How does an antibody grip a surface where greasy and charged side chains sit side by side? This site on ClpS, the ATP-dependent Clp protease adapter protein of Pseudomonas syringae pv. tomato, mixes both across helices and loops. A binder must cover the nonpolar parts while compensating any polar groups it takes out of water.

Target sequence: MHAFSKIRLTFNQDGPQSHEDDSAGIAVQDAKPTLQAPPMYKVVLFNDDYTPMDFVVEVLEVFFNLNRELATKVMLAVHTEGRAVCGLFTRDIAETKAAQVNQYARESQHPLLCEIEKDG

Starting antibody Fv: VH: QVQLVQSGAEVKKPGSSVKVSCKASGYSLDEVFMSWVRQAPGQGLEYLGIIVPIIDKTNYNEKFKGRVTITADKSTSTAYMELSSLRSEDTAVYYCARRLILESSDDDDGFVWGQGTMVTVSS VL: DVVMTQSPLSLPVTLGQPASISCRSSQSLLNSKGKNSLYWFQQRPGQSPRRLIYEGSNRASGVPDRFSGSGSGTDFTLKISRVEAEDVGVYYCMQFRKFKLTFGQGTKLEIK

Folding the sequences together gives this model.
Amino acid sequence: MHAFSKIRLTFNQDGPQSHEDDSAGIAVQDAKPTLQAPPMYKVVLFNDDYTPMDFVVEVLEVFFNLNRELATKVMLAVHTEGRAVCGLFTRDIAETKAAQVNQYARESQHPLLCEIEKDG
Amino acid sequence: QVQLVQSGAEVKKPGSSVKVSCKASGYSLDEVFMSWVRQAPGQGLEYLGIIVPIIDKTNYNEKFKGRVTITADKSTSTAYMELSSLRSEDTAVYYCARRLILESSDDDDGFVWGQGTMVTVSS
Amino acid sequence: DVVMTQSPLSLPVTLGQPASISCRSSQSLLNSKGKNSLYWFQQRPGQSPRRLIYEGSNRASGVPDRFSGSGSGTDFTLKISRVEAEDVGVYYCMQFRKFKLTFGQGTKLEIK
Repeated sequence: MHAFSKIRLTFNQDGPQSHEDDSAGIAVQDAKPTLQAPPMYKVVLFNDDYTPMDFVVEVLEVFFNLNRELATKVMLAVHTEGRAVCGLFTRDIAETKAAQVNQYARESQHPLLCEIEKDG
Repeated sequence: QVQLVQSGAEVKKPGSSVKVSCKASGYSLDEVFMSWVRQAPGQGLEYLGIIVPIIDKTNYNEKFKGRVTITADKSTSTAYMELSSLRSEDTAVYYCARRLILESSDDDDGFVWGQGTMVTVSS
Repeated sequence: DVVMTQSPLSLPVTLGQPASISCRSSQSLLNSKGKNSLYWFQQRPGQSPRRLIYEGSNRASGVPDRFSGSGSGTDFTLKISRVEAEDVGVYYCMQFRKFKLTFGQGTKLEIK
């Protein structure tokens, strides 16, 4: 399959739930004395021939709070490009997300793989 | 009931182009793969290409060497297939067909065909 | 490309008798849910194709129960238990395991 253009997912948050993430992955600080943000990490899903498309959509909805339209877009990017970014977070959050996804996939008997990559 | 309605028959001269439309009723293009397939008289079915409107991506059969362009207009729920540099061998019935992106295990409305558009290339 | 091979290509059948059409694919069509990414279509003269069987063995809505599909992976069979006059036409198998759709050559069913 020829690769489609890469899709870069930005953080989009649904509604005003108490779980605040306007600046997903950026820790709150009093001031940025050097104007440096904390390092951010991409959470990335990789394609495989065995994980069903609807399971990938479920993972994206549950663990990344994407609505169905956006989750479908990201799932299709995984399928067509071999990989796609699910979100951008500080390292601790990215590691937690990847671990949760991988655990859920294995409990569900799917080989879906989720890893983190430093952004930049 | 889900329907794909295509534009009417066309007669074209060699070297010209044709653009066939396919209007989807009753669902969003964001939910489907839309494929184009043709059938020359007395021949089998031949894939031309596919569009995935939600991500605006296409895949084409290399046989057509960049002569085919597939687009979609979500506001009118219409897909288009344009074939350029027409030859007499391009005389065929052109079909659009859609498949749902997210299929269930009991999906009964998987692949839906349009009624076909006859394109005749002569003279 | 996934190559789809049908046999026979021409199938004359006596009215009321059974008919059987074979389809083989060059690659397994079985997906991760254990379903086969295979359709059977019927194309009556002068009409667009219509779906008969999805996932290799499930009849589409409105298809008479004399049509049945069987097989898995690379080998598939469409059967008609008693051929009727309205069954005249060309039958195609199609795989959708890949984005590039590929079709069998077609089997022309005729009443002899």

All structures and effects on binding here are computed predictions, not laboratory measurements. Binder residues carry H: (heavy) or L: (light), target residues have no prefix, and numbering is sequential along each chain. Each round alters the parent sequence, the best design so far.

## Round 1

What does H:K57F, trading charge for an aromatic ring in CDR-H2, do?

Result: The ranking is about level, and the start remains the parent sequence. Neither version docks convincingly, so there are no contacts to interpret.

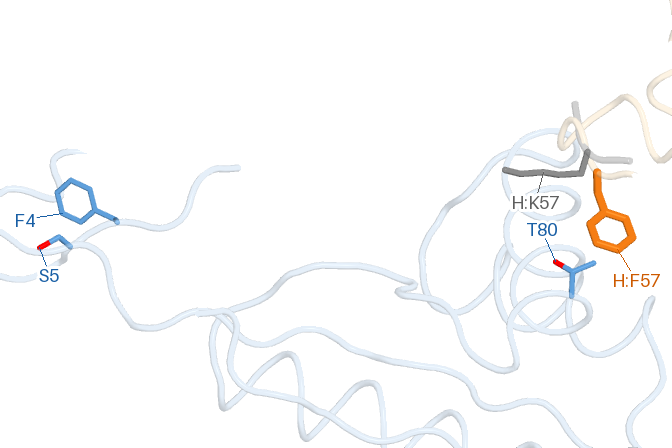
H:K57F (old side chain gray, new orange) with target Phe4, Ser5 and Thr80 (blue). Dashes in these pictures mark polar contacts in a single prediction; the text follows the consensus of the predictions, so the two can differ.

## Round 2

How does H:I54N, a small amide in the same loop, fare?

Result: It ranks far higher and is carried forward. The previously unsettled binder now has a defined position, with H:Asn54 hydrogen-bonding to Lys73 through backbone and side chain and resting against Leu76. These bonds plausibly anchor the loop to the helix.

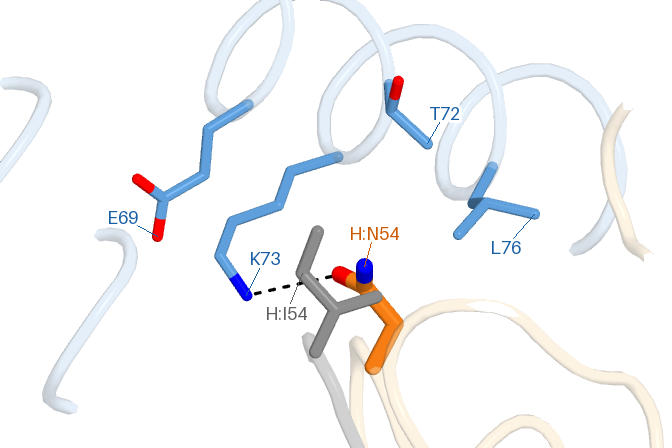
H:I54N with Thr72, Lys73 and Leu76.

## Round 3

Does lengthening a CDR-L1 amide with L:N31Q matter?

Result: It ranks slightly lower and is dropped. L:Gln31 still touches Tyr50 and adds a hydrogen bond to the Asp49 backbone. However, L:Ser32 exchanges its bonds to Tyr50 for one to Gln109, which may offset the gain.

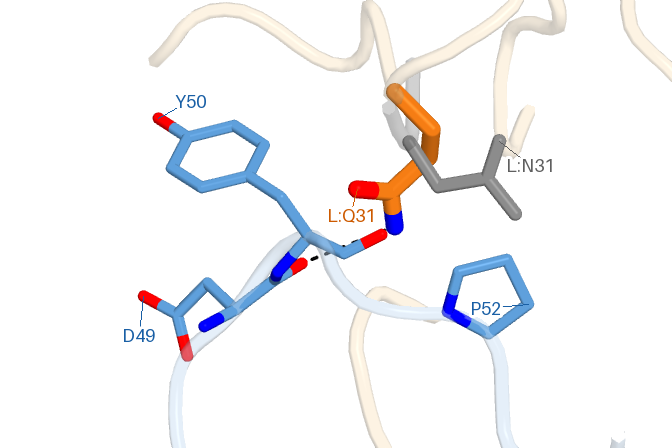
L:N31Q with Asp49, Tyr50 and Pro52.

## Round 4

What happens when L:S32L and L:K33H in CDR-L1 join L:K98N in CDR-L3?

Result: The trio underperforms badly in silico, with no reliable placement. In the parent sequence, L:Ser32 hydrogen-bonds to Tyr50 and His110, while L:Lys33 and L:Lys98 form salt bridges with Asp54 and Asp49, respectively. Losing polar contacts probably hurts, but no single swap can be blamed.

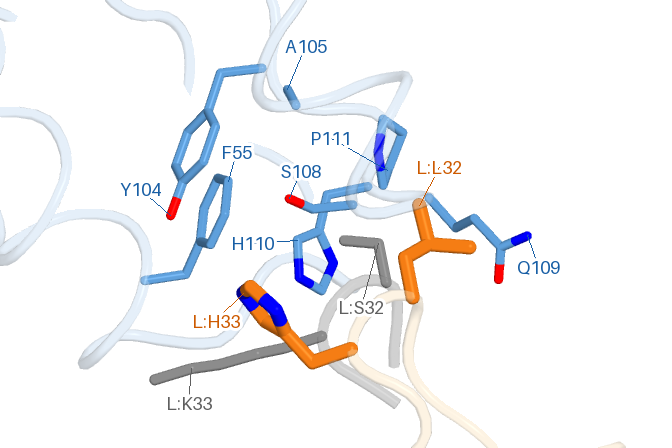
L:S32L and L:K33H with Gln109, His110 and Pro111.

## Round 5

How does H:N54L, similar in size but nonpolar, compare?

Result: It ranks far lower, and the docking becomes uncertain. Leucine cannot reproduce asparagine's side-chain hydrogen bond to Lys73, a likely cause.

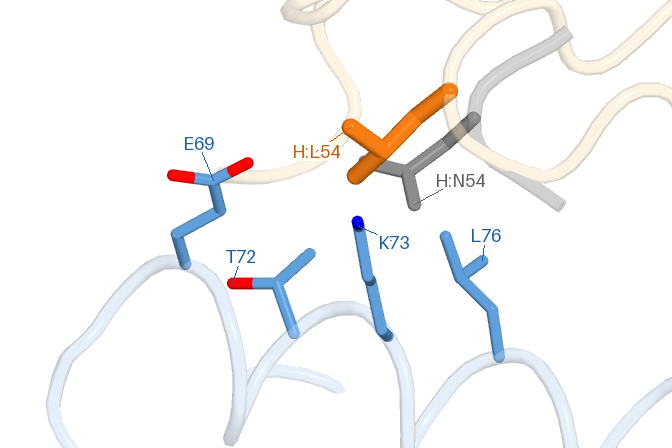
H:N54L with Thr72, Lys73 and Leu76.

## Round 6

What follows from placing histidine in CDR-H2 with H:V52H?

Result: The design falls far below the parent sequence. H:Val52 lies against Leu76, whereas the variant finds no dependable arrangement. A larger, polar ring may fit poorly beside that leucine.

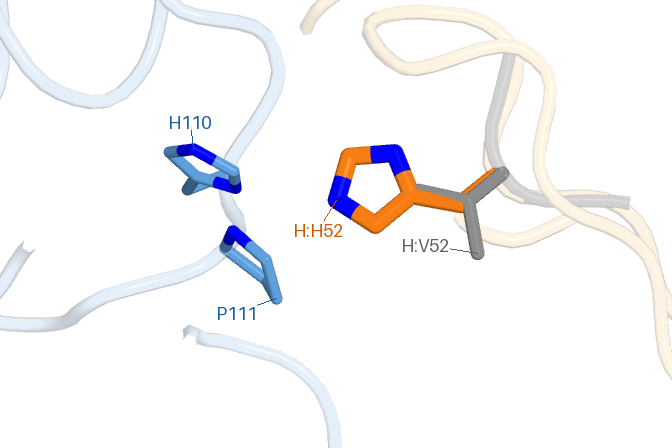
H:V52H with His110 and Pro111.

## Round 7

What if H:N54L and L:N31Q accompany H:L102F in CDR-H3?

Result: The combination ranks slightly lower and is set aside. H:Phe102 keeps leucine's contacts with Met53, Asp54 and Val57 and also reaches Thr72 and Met75. H:Leu54 touches Lys73 and Leu76 without hydrogen bonds, and L:Gln31 only grazes Asp49 and Tyr50. The penalty is much milder than for H:N54L alone, suggesting that its companions compensate.

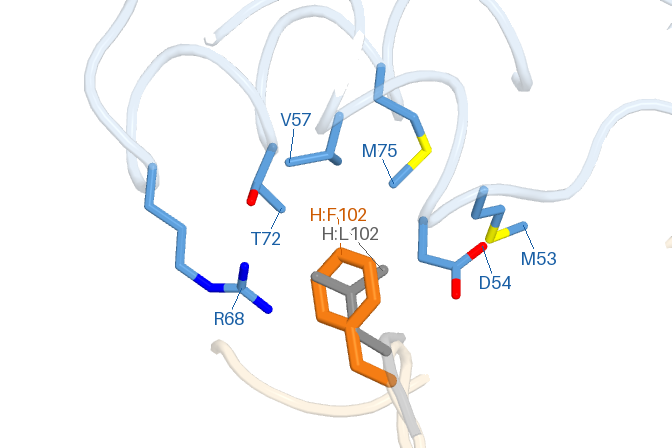
H:L102F with Met53, Val57, Thr72 and Met75.

## Round 8

How do H:V52I and the CDR-L3 swaps L:K98G and L:F99P fare together?

Result: They underperform in silico. H:Ile52 retains Leu76 and adds Phe4, but L:Gly98 loses the Asp49 salt bridge. Where L:Phe99 covers His79 and Thr80, proline merely brushes His79. The CDR-L3 losses are a plausible cause, though no swap is isolated.

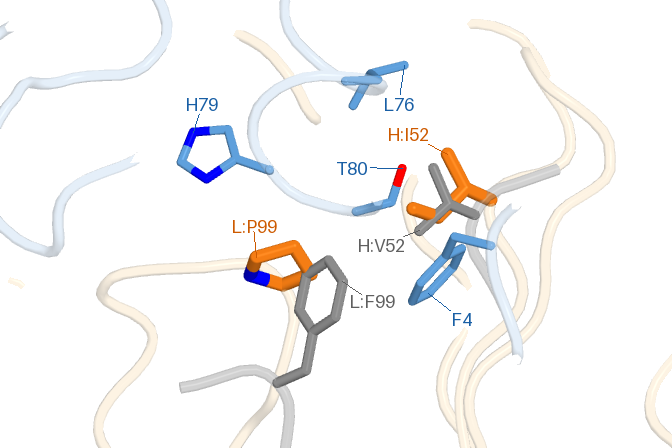
H:V52I and L:F99P with Leu76, His79 and Thr80.

## Round 9

What if H:L102F and L:N31Q come with L:R97L in CDR-L3?

Result: This set ranks higher and becomes the parent sequence. H:Phe102 again extends to Thr72 and Met75. L:Leu97 stays against Asp49 and Tyr50 but lacks arginine's hydrogen bond to the Asp49 backbone, which L:Gln31 now engages. L:Gln27 also gains bonds to Asp49 and Tyr50. Fuller packing and rearranged hydrogen bonds may both contribute, so the credit belongs to the set.

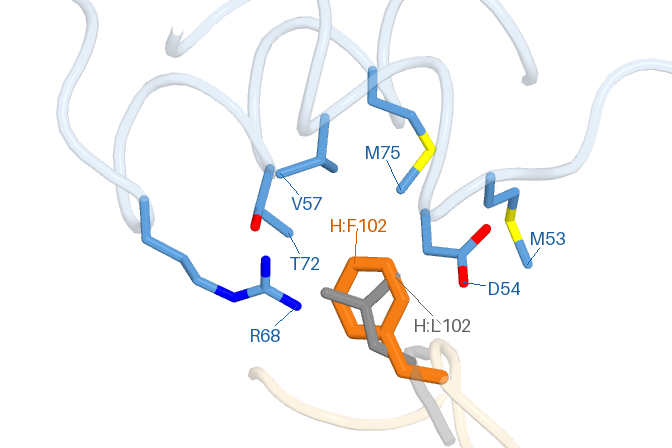
H:L102F with Met53, Asp54, Val57 and Met75.

## Round 10

How does H:N54L behave in this background?

Result: It ranks lower, so asparagine stays. Leucine nestles against Thr72, Lys73 and Leu76 but gives up the hydrogen bonds to Lys73, and CDR-L1 loses bonds to Tyr50. Nonpolar contact seems an incomplete substitute.

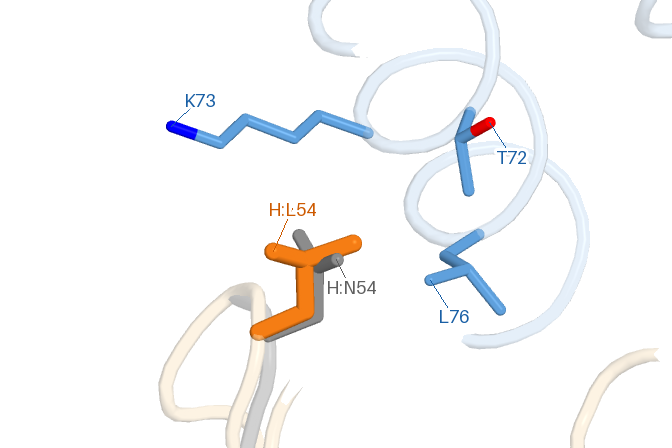
H:N54L with Thr72, Lys73 and Leu76.

## Round 11

What about H:N54Y, which offers a ring and a hydroxyl?

Result: It underperforms heavily in silico, leaving no trustworthy complex. Tyrosine can hydrogen-bond, but its hydroxyl probably sits too far out to meet Lys73 as asparagine does.

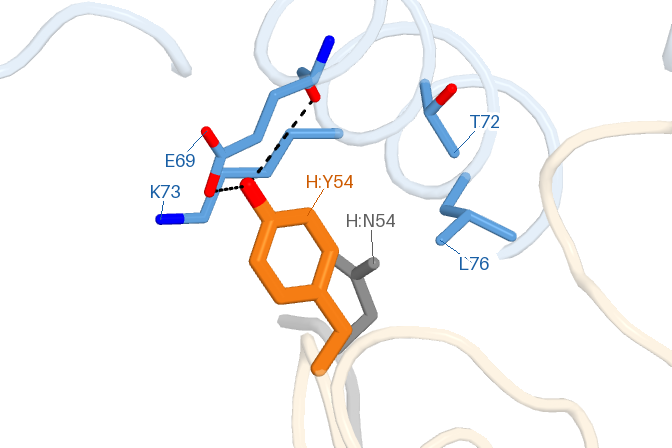
H:N54Y with Glu69, Lys73 and Leu76.

## Round 12

Does L:S32N, one polar residue for another in CDR-L1, make a difference?

Result: It roughly ties, and serine stays. Asparagine maintains the His110 contacts and bonds to the backbone of Gln109 instead of Tyr50. L:Lys33 loses Pro52 and Asp54, while CDR-H2 picks up contacts near the target's N-terminus. These shifts may balance out.

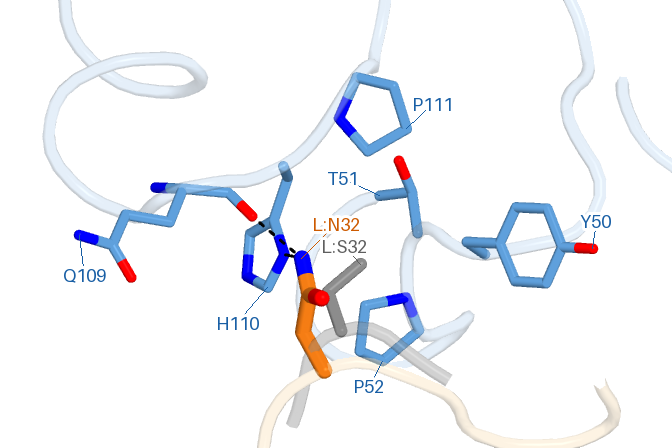
L:S32N with Tyr50, Gln109 and His110.

## Round 13

What does shortening a CDR-H2 side chain with H:I55A do?

Result: The variant ranks far lower and cannot be placed reliably. H:Ile55 spans Lys73, Leu76 and Thr80 along one helix face, which alanine is probably too short to cover.

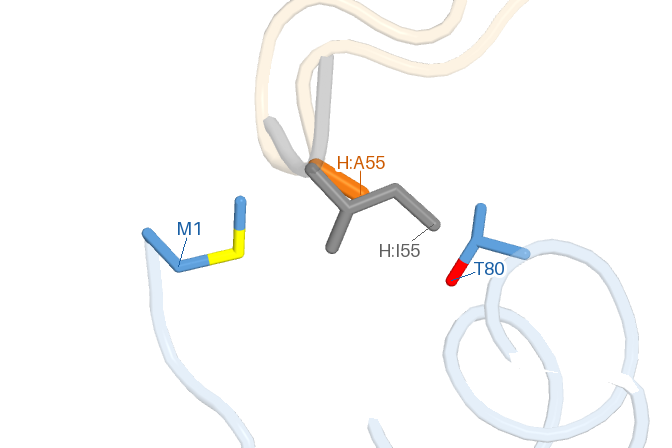
H:I55A with Met1 and Thr80.

## Round 14

How does L:K33N, replacing a charge with an amide in CDR-L1, compare?

Result: It outperforms the parent sequence in silico and takes its place. L:Asn33 keeps the Pro52 contact but loses the salt bridge to Asp54. The contacts do not explain the gain, although exposed salt bridges often contribute little because water competes for both charges.

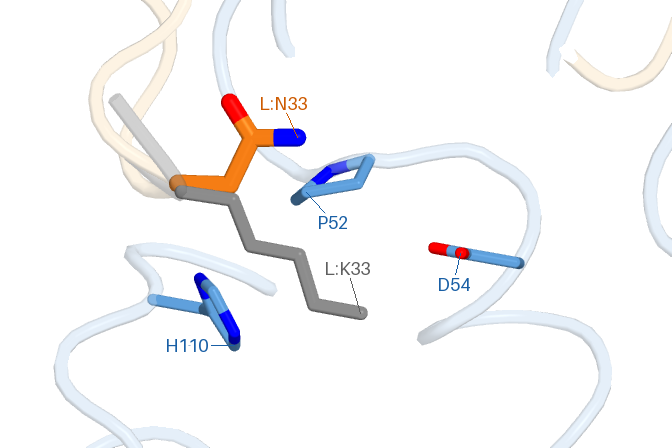
L:K33N with Pro52, Asp54 and His110.

## Round 15

What comes of a more polar CDR-L3 ring, through L:F99H?

Result: The ranking hardly moves, and phenylalanine remains. Histidine holds on to Thr80 but not His79, while the heavy chain trades Thr80 contacts for ones near the target's N-terminus. Either ring seems acceptable.

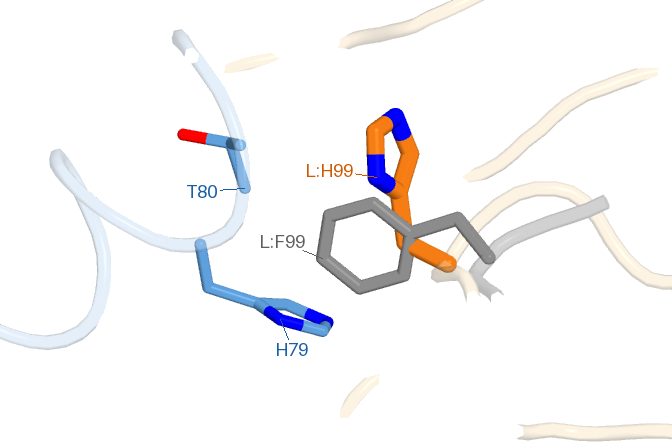
L:F99H with His79 and Thr80.

## Round 16

How does H:F102I, a branched side chain in CDR-H3, fare?

Result: It ranks lower. Isoleucine touches Met53 and Asp54 but no longer reaches Val57, Thr72 or Met75, suggesting that the ring better fills this largely nonpolar patch.

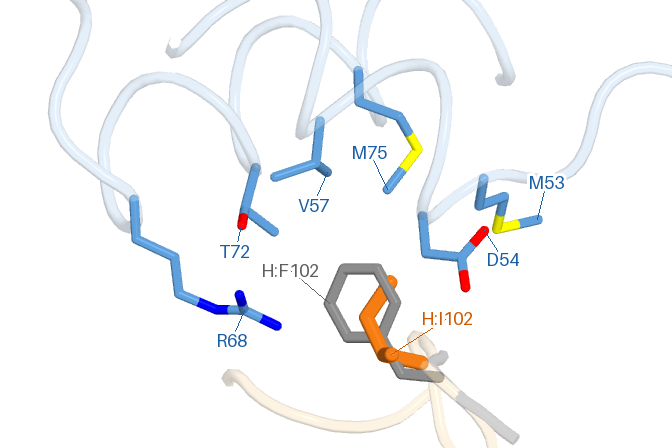
H:F102I with Met53, Val57, Thr72 and Met75.

## Round 17

What does H:I55M, an unbranched hydrophobic residue in CDR-H2, change?

Result: It ranks far lower, with no credible docking. Since alanine also fares poorly, isoleucine's fit against Lys73, Leu76 and Thr80 may depend on branched shape as well as greasiness.

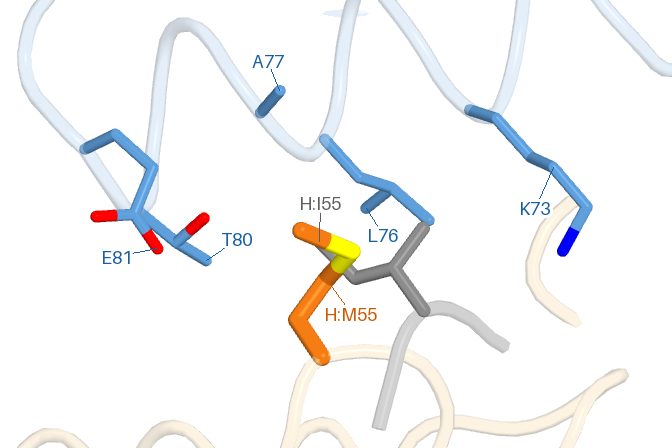
H:I55M with Lys73, Leu76 and Thr80.

## What the target wants

The best design comes from round 14 and ranks far higher than the start. It carries H:I54N, H:L102F, L:N31Q, L:K33N and L:R97L.

Final sequence: VH: QVQLVQSGAEVKKPGSSVKVSCKASGYSLDEVFMSWVRQAPGQGLEYLGIIVPNIDKTNYNEKFKGRVTITADKSTSTAYMELSSLRSEDTAVYYCARRLIFESSDDDDGFVWGQGTMVTVSS VL: DVVMTQSPLSLPVTLGQPASISCRSSQSLLQSNGKNSLYWFQQRPGQSPRRLIYEGSNRASGVPDRFSGSGSGTDFTLKISRVEAEDVGVYYCMQFLKFKLTFGQGTKLEIK

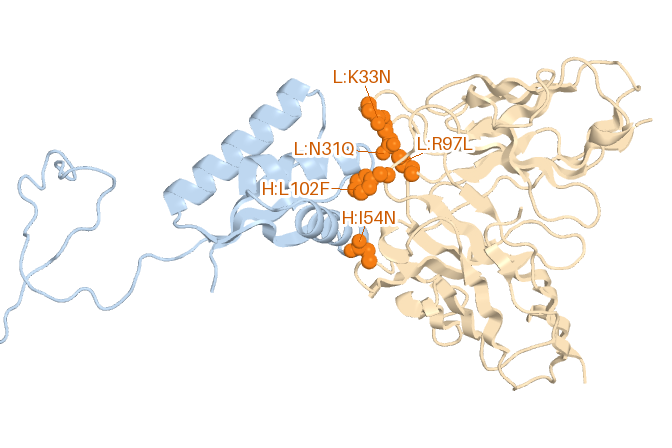
The final complex, with the target pale blue, the binder pale orange and side chains that differ from the start as orange spheres.

On the helices, the predictions favor closely fitted nonpolar side chains. H:Phe33, H:Val52, H:Ile55 and H:Ile101 surround Leu76, an aromatic H:Phe102 covers Met53, Val57 and Met75, and a ring at L:99 meets Thr80. Alongside them, the small amide of H:Asn54 bonds to Lys73, and H:Lys57 pairs with Glu81.

On the loops, the predictions favor mostly neutral polar partners. L:Gln27, L:Ser28 and L:Ser32 supply hydrogen bonds around Asp49, Tyr50 and His110, and asparagine outranks lysine at L:33. L:Leu97 adds packing, and L:Lys98 a salt bridge to Asp49.

For predicted binding, avoid nonpolar or bulky residues at H:54, histidine at H:52, alanine or methionine at H:55, isoleucine at H:102, and combined swaps that strip away the light chain's contacts.